# Editing a nanobody against a Stigmatella LysR-family protein

The target is a LysR-family regulatory helix-turn-helix protein from Stigmatella, or possibly one domain of it: MDLSAFTVVAAEGSFTRAAIKLGMSQSALSHAMKALEQRLGVRLLSRTTRSVAATEAGEELLKTLRPAFEGIDAGLAQLGRRSASP

The starting binder is a nanobody, numbered sequentially along its chain: QVQLVESGGGLVQPGGSLRLSCAASRSIPPTSLVGWYRQAPGKERESVASHSIFQPPAYADSVKGRFTISRDNAKNTVYLQMNSLKPEDTAVYYCTTLRLSTGEESWGQGTQVTVSS

Co-folded model of the target and the binder:
Amino acid sequence: MDLSAFTVVAAEGSFTRAAIKLGMSQSALSHAMKALEQRLGVRLLSRTTRSVAATEAGEELLKTLRPAFEGIDAGLAQLGRRSASP
Amino acid sequence: QVQLVESGGGLVQPGGSLRLSCAASRSIPPTSLVGWYRQAPGKERESVASHSIFQPPAYADSVKGRFTISRDNAKNTVYLQMNSLKPEDTAVYYCTTLRLSTGEESWGQGTQVTVSS
């Protein structure tokens, strides 16, 4: 819990749209993001009444997460191919 | 970047079934979120189903038990199996993806589903 959820919230700019894409209630997603921030000791998301965006710390985390998702994608694709040629 | 093309829509009687396909122009990354949305005339677009490797598929309450989302990575295709169709399912259905590594969201142009006697 859930670095993928944080990435979706940042990409959508909306807890409502992100929650819909993740198949979660908006309240569950907001709670999970607050819990993540508490565990890390840093605020990752900044909210207004109408929108949400990554903080400076959140943007720094995304710089790590995006390549990590790329690596996971590559690793999972390799498992599916097992005999694929280079 | 990824182009998505929906197919399989059409006219069907109430109680019938359709299978929608969403063909992607290239591999959809495994960690991408994929989903189906629909928009009926005069209504706002609504989510129908979503699929991710991080959690179980999710469905709108109005379609639970009738619709199933699935994904075939070998064919770069996302499916929506629609059973027990009702007139209120009449809408244009859109396939979507969100690539987590870039934040890029893609949408197809939609396929019409009409449920009428």

Every structure and every effect on binding described here comes from computation, not experiment.

## L100M

Does L100M weaken or strengthen the binder's association with the target?

It is predicted to do neither. Leu100, in the binder's CDR3 loop, rests against the target's helical residues Thr7 and Phe69. Flexible methionine also reaches Ser4 and Val8, but this brings no clear gain, and the starting design stays.

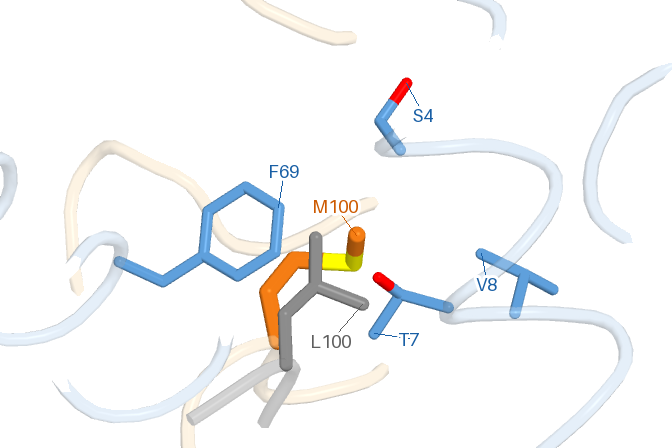
L100M, with the old side chain in gray, the new one in orange and the target's Ser4, Thr7, Val8 and Phe69 in blue. Dashes in these pictures mark polar contacts in a single prediction; the description keeps to bonds found in a majority of the models.

## T31A and L33I

How would you characterise the effect of T31A with L33I?

Unfavourable: predicted binding suffers. In CDR1, Thr31 packs against the target's Phe69, Ile72 and Asp73, and hydrogen-bonds to Asp73 through both side chain and backbone. Alanine keeps only the backbone bond. Nearby, Ile33 merely grazes the target's Val8, Lys21 and Leu22, where leucine sat snugly. Either loss could be responsible, and the pair is dropped.

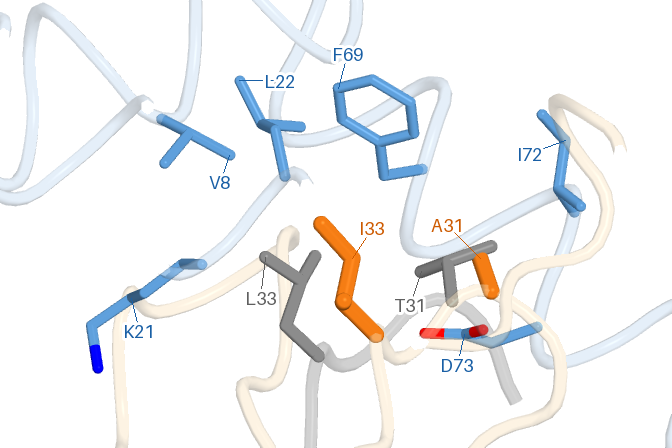
T31A and L33I beside the target's Val8, Lys21, Leu22, Phe69, Ile72 and Asp73.

## G103R

Would G103R make the binder better?

Probably, yes, according to the prediction. Gly103 in CDR3 hardly reaches the target's Ala11. Arginine lies along Thr7, Ala11 and Leu62 and forms a salt bridge with Glu59. Its long stem and charged tip seem to suit this largely nonpolar surface with an acid at its edge, outweighing some packing lost elsewhere. This becomes the best design so far.

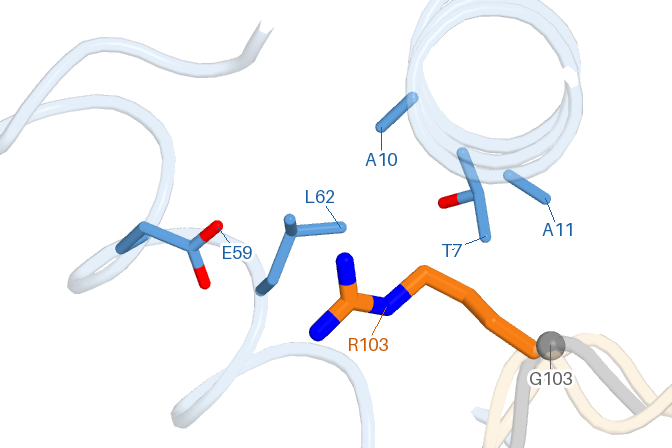
G103R beside the target's Thr7, Ala10, Ala11, Glu59 and Leu62.

## L100Y

What would you expect L100Y to do to the strength of binding?

Probably weaken it greatly. In the best design so far, Leu100 fits against the target's Ser4, Thr7 and Phe69. With tyrosine, the binder cannot be placed reliably, so there are no new contacts to interpret. A rigid ring may be awkward here, and leucine stays.

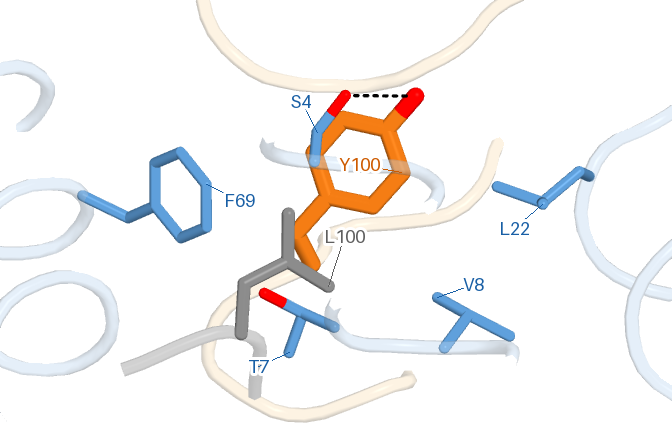
L100Y near the target's Ser4, Thr7, Val8, Leu22 and Phe69.

## L100F and E105D

Does L100F with E105D weaken or strengthen the association?

It is predicted to weaken it sharply, and again no dependable binding arrangement emerges. Phenylalanine puts another ring in Leu100's place. Aspartate shortens CDR3's Glu105, which forms a salt bridge with the target's Lys21 while lying near the like-charged Glu12. The effects cannot be separated, and neither edit is kept.

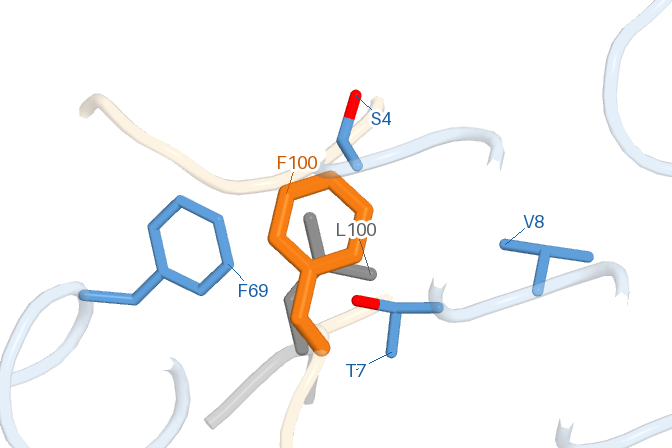
L100F near the target's Ser4, Thr7, Val8 and Phe69.

## T31H

How would you characterise the effect of T31H?

Very unfavourable: computed binding falls a long way. Histidine keeps threonine's hydrogen bonds to the target's Asp73 and its contact with Phe69, but loses Ile72. The binder's Pro29, Leu33 and Arg103 also lose packing, despite gains at Phe54 and Arg99. The larger ring may shift how the binder sits, so that preserving the hydrogen bonds is not enough. Thr31 stays.

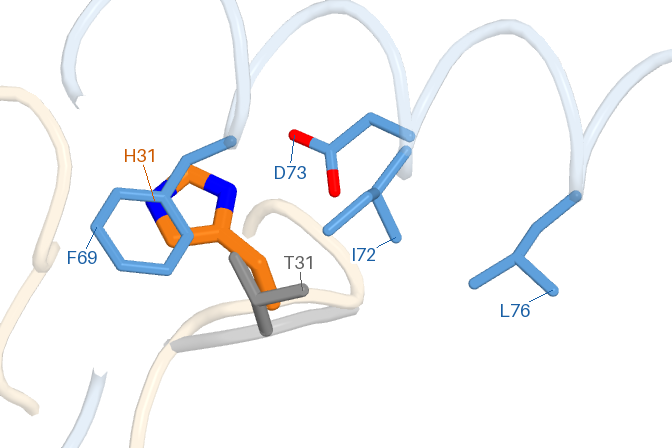
T31H beside the target's Phe69, Ile72, Asp73 and Leu76.

## L100M alongside Arg103

Would L100M make the binder better now that it carries Arg103?

Probably, yes: predicted binding improves. Methionine retains leucine's contacts with the target's Ser4, Thr7 and Phe69 and adds Val8. It touched the same residues when it made no difference earlier, so these contacts alone do not explain the gain. Arg103 may position the loop so that methionine fits better. Met100 joins the best design so far.

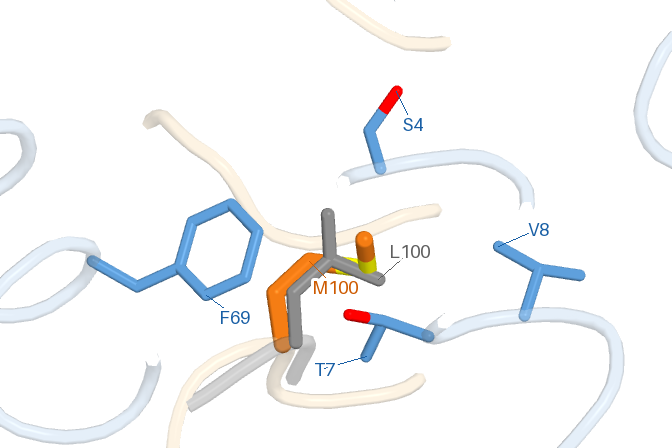
L100M beside the target's Ser4, Thr7, Val8 and Phe69.

## R103Q

What would you expect R103Q to do to binding?

Probably weaken it. Glutamine still lies against the target's Thr7 and Ala11, but, being shorter and neutral, it loses both the Leu62 contact and the Glu59 salt bridge. Reach, charge or both appear to matter, and Arg103 stays.

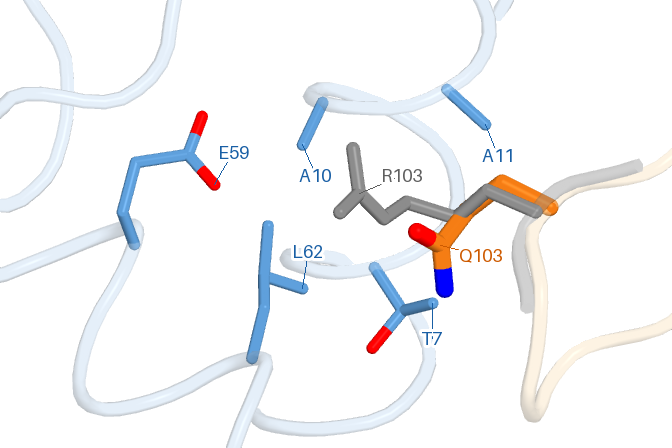
R103Q beside the target's Thr7, Ala10, Ala11, Glu59 and Leu62.

## I53Y and F54Y

Does I53Y with F54Y weaken or strengthen the association?

The prediction is that it weakens it. In CDR2, Tyr53 settles against the target's Leu76, which isoleucine only brushed. Tyr54, however, keeps just Ser4 of phenylalanine's partners, losing Met1 and Phe69, and the binder's Thr31 also parts from Phe69. An added hydroxyl may sit poorly beside this hydrophobic patch, though either edit could contribute. Both are discarded.

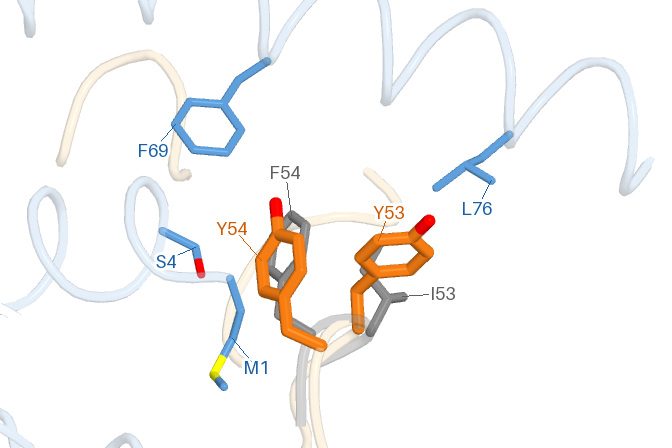
I53Y and F54Y beside the target's Met1, Ser4, Phe69 and Leu76.

## L33I and S50N

How would you characterise the effect of L33I with S50N?

Favourable: modelled binding improves. Ile33 only skims the target's Val8 and Lys21, which leucine packed against. In CDR2, Asn50 remains against Lys21 but loses serine's hydrogen bond to its backbone. Neither change explains a gain directly, though the binder's Leu98 now packs against Val8 and Lys21, which suggests a better fit among neighbours. Neither edit can take sole credit, and both enter the best design so far.

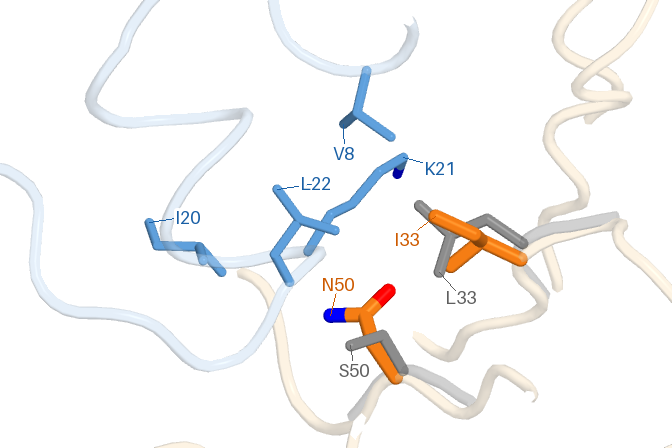
L33I and S50N beside the target's Val8, Ile20, Lys21 and Leu22.

## P30E and M100Y

Would P30E with M100Y make the binder better?

Probably not; it looks far worse, and the prediction finds no convincing placement. Pro30 in CDR1 packs against the target's Asp73 and Leu76, so glutamate would bring a negative charge near an acid. Tyrosine replaces Met100's pliable chain with a ring. Either could be harmful, and neither is kept.

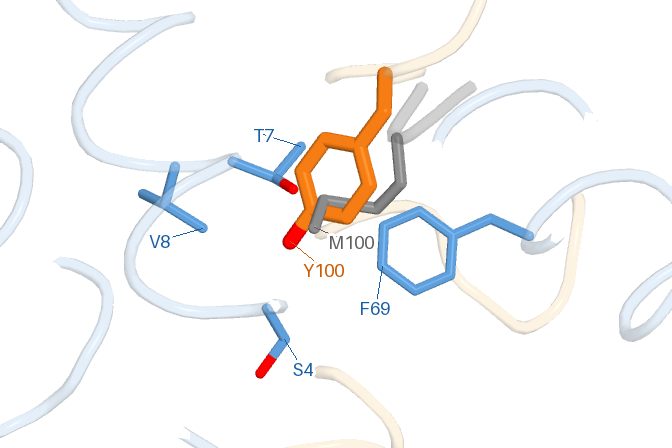
M100Y near the target's Ser4, Thr7, Val8 and Phe69.

## P29R and S101N

What would you expect P29R with S101N to do to binding?

Probably weaken it greatly. Arg29 in CDR1 touches the target's Asp73, as proline did, without forming a salt bridge. Asn101 in CDR3 keeps serine's contacts with Arg66 and Glu70 and adds a hydrogen bond to Glu70. Yet the binder's Leu98 loses the target's Val8 and Ala11, and Arg103 loses Thr7. That lost packing may outweigh the polar gains, and the pair is dropped.

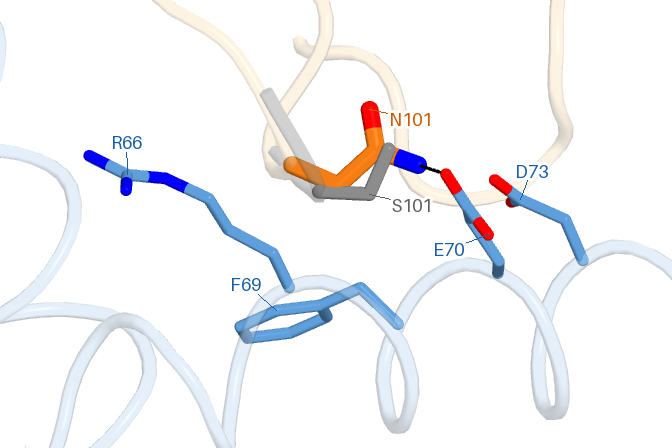
S101N beside the target's Arg66, Phe69, Glu70 and Asp73.

## N50D

Does N50D weaken or strengthen the association?

It is predicted to weaken it. Aspartate keeps asparagine's packing against the target's Lys21 and adds a salt bridge to it, but the binder's Glu105 loses its own bridge to that lysine. The edit seems to swap one ion pair for another while bringing in a charge that is costly to shield from water. Asn50 stays.

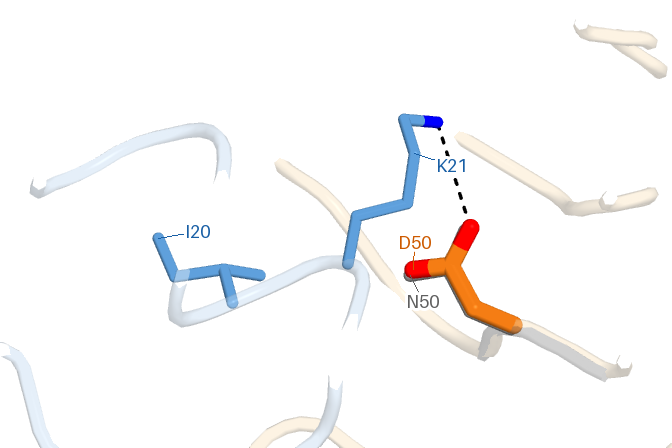
N50D beside the target's Ile20 and Lys21.

## F54V

How would you characterise the effect of F54V?

Unfavourable: predicted binding declines. The binder's Phe54 rests on the target's Ser4 and Phe69, whereas valine makes only faint contact with Met1. It is hydrophobic but apparently too short to cover the patch, so phenylalanine stays.

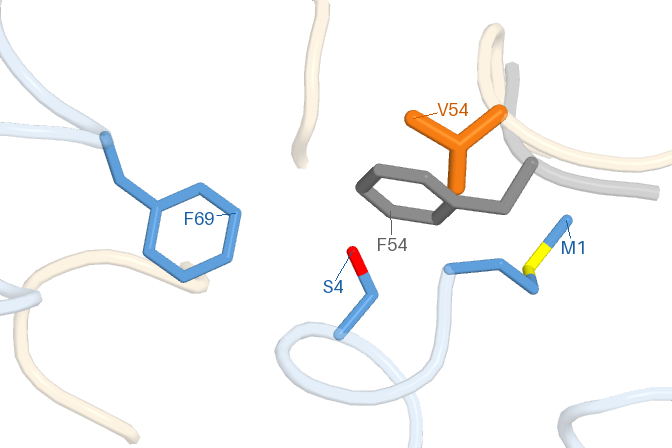
F54V near the target's Met1, Ser4 and Phe69.

## A58P

Would A58P make the binder better?

Probably not; predicted binding looks unchanged. Ala58 in CDR2 lightly touches the target's Ile20 and the loop residue Gly23. Proline sits more closely against Gly23, and the binder's Arg103 regains a salt bridge with Glu59 that comes and goes between models. Neither yields a clear benefit, and Ala58 stays.

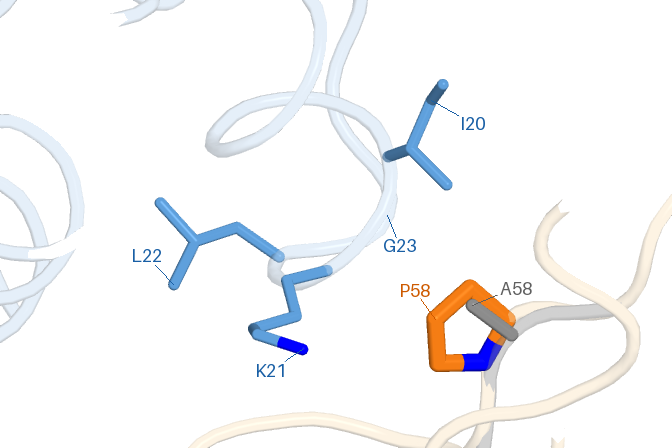
A58P beside the target's Ile20, Lys21, Leu22 and Gly23.

## L98Q and M100Y

What would you expect L98Q with M100Y to do to binding?

Probably weaken it greatly. In CDR3, Gln98 trades leucine's packing against the target's Val8, Ala11 and Lys21 for a hydrogen bond to Lys21, while the binder's Tyr37 loses its bond to that lysine. Tyr100 touches the same residues as methionine this time. Lost hydrophobic cover is a plausible cause, but tyrosine has fared badly without Gln98 too. Neither edit is kept.

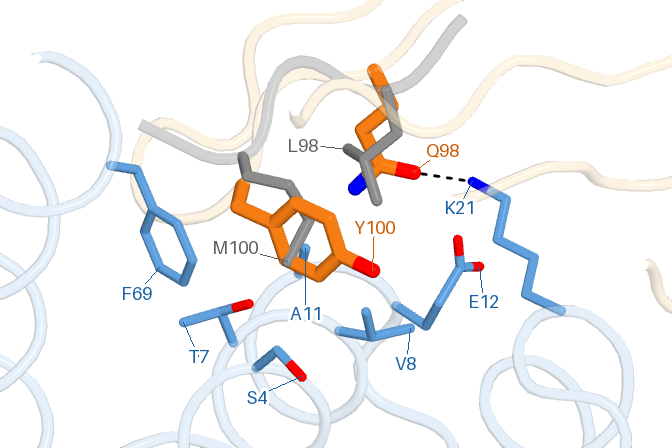
L98Q and M100Y beside the target's Ser4, Thr7, Val8, Ala11, Glu12, Lys21 and Phe69.

## L98F

Does L98F weaken or strengthen the association?

In the prediction, it does neither. Phenylalanine covers the target's Val8, Ala11 and Lys21 just as leucine does. Elsewhere, the binder's Asn50 gains a hydrogen bond and Tyr37 loses one, while Ser101 gains contact with the target's Phe69 and Phe54 loses it. This position seems to tolerate a ring without profiting from it, and Leu98 stays.

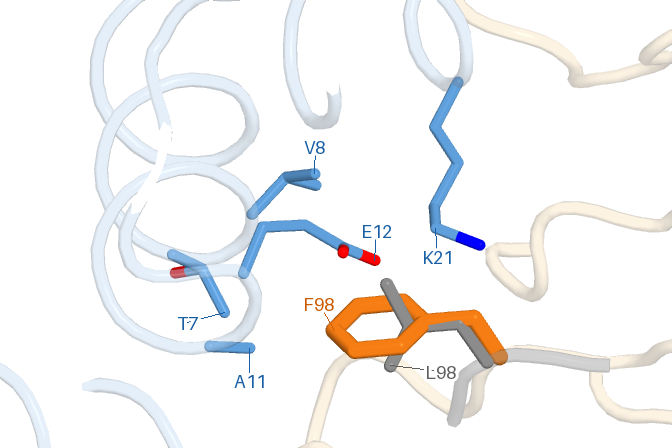
L98F beside the target's Thr7, Val8, Ala11, Glu12 and Lys21.

## The overall best design

The best design carries L33I, S50N, L100M and G103R. It is predicted to bind far better than the starting design, with a confidently modelled interface.

Its sequence is: QVQLVESGGGLVQPGGSLRLSCAASRSIPPTSIVGWYRQAPGKERESVANHSIFQPPAYADSVKGRFTISRDNAKNTVYLQMNSLKPEDTAVYYCTTLRMSTREESWGQGTQVTVSS

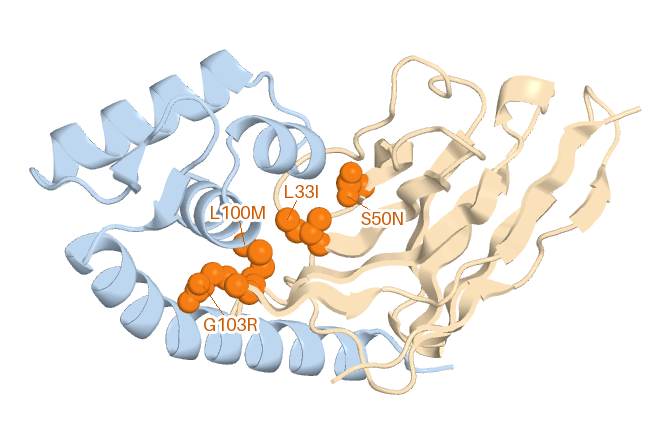
The whole final complex, with the target in pale blue, the binder in pale orange and the side chains that differ from the start as orange spheres.

## What does this target want from a binder?

The predictions favor close, mostly nonpolar packing from CDR3 against the target's helices. At binder position 98, leucine or phenylalanine covers the target's Val8 and Ala11. At 100, flexible methionine fits among Ser4, Thr7, Val8 and Phe69, though its advantage appears only with Arg103 present. At 103, long, positively charged arginine reaches Leu62 and sometimes Glu59.

In CDR1, they favor keeping Pro29, Pro30 and the compact, hydrogen-bonding Thr31 against the target's Asp73. In CDR2, Phe54 supplies a large hydrophobic side chain for the target's Phe69. Around the target's Lys21, they favor neutral Asn50 together with Ile33, while the binder's Tyr37 and Glu105 provide the polar contacts.

The predictions argue against aromatic rings at binder position 100, histidine at 31, valine at 54, aspartate at 50 and glutamine at 103. They also suggest caution with any new hydrogen bond or salt bridge that comes at the expense of existing packing or an existing ion pair.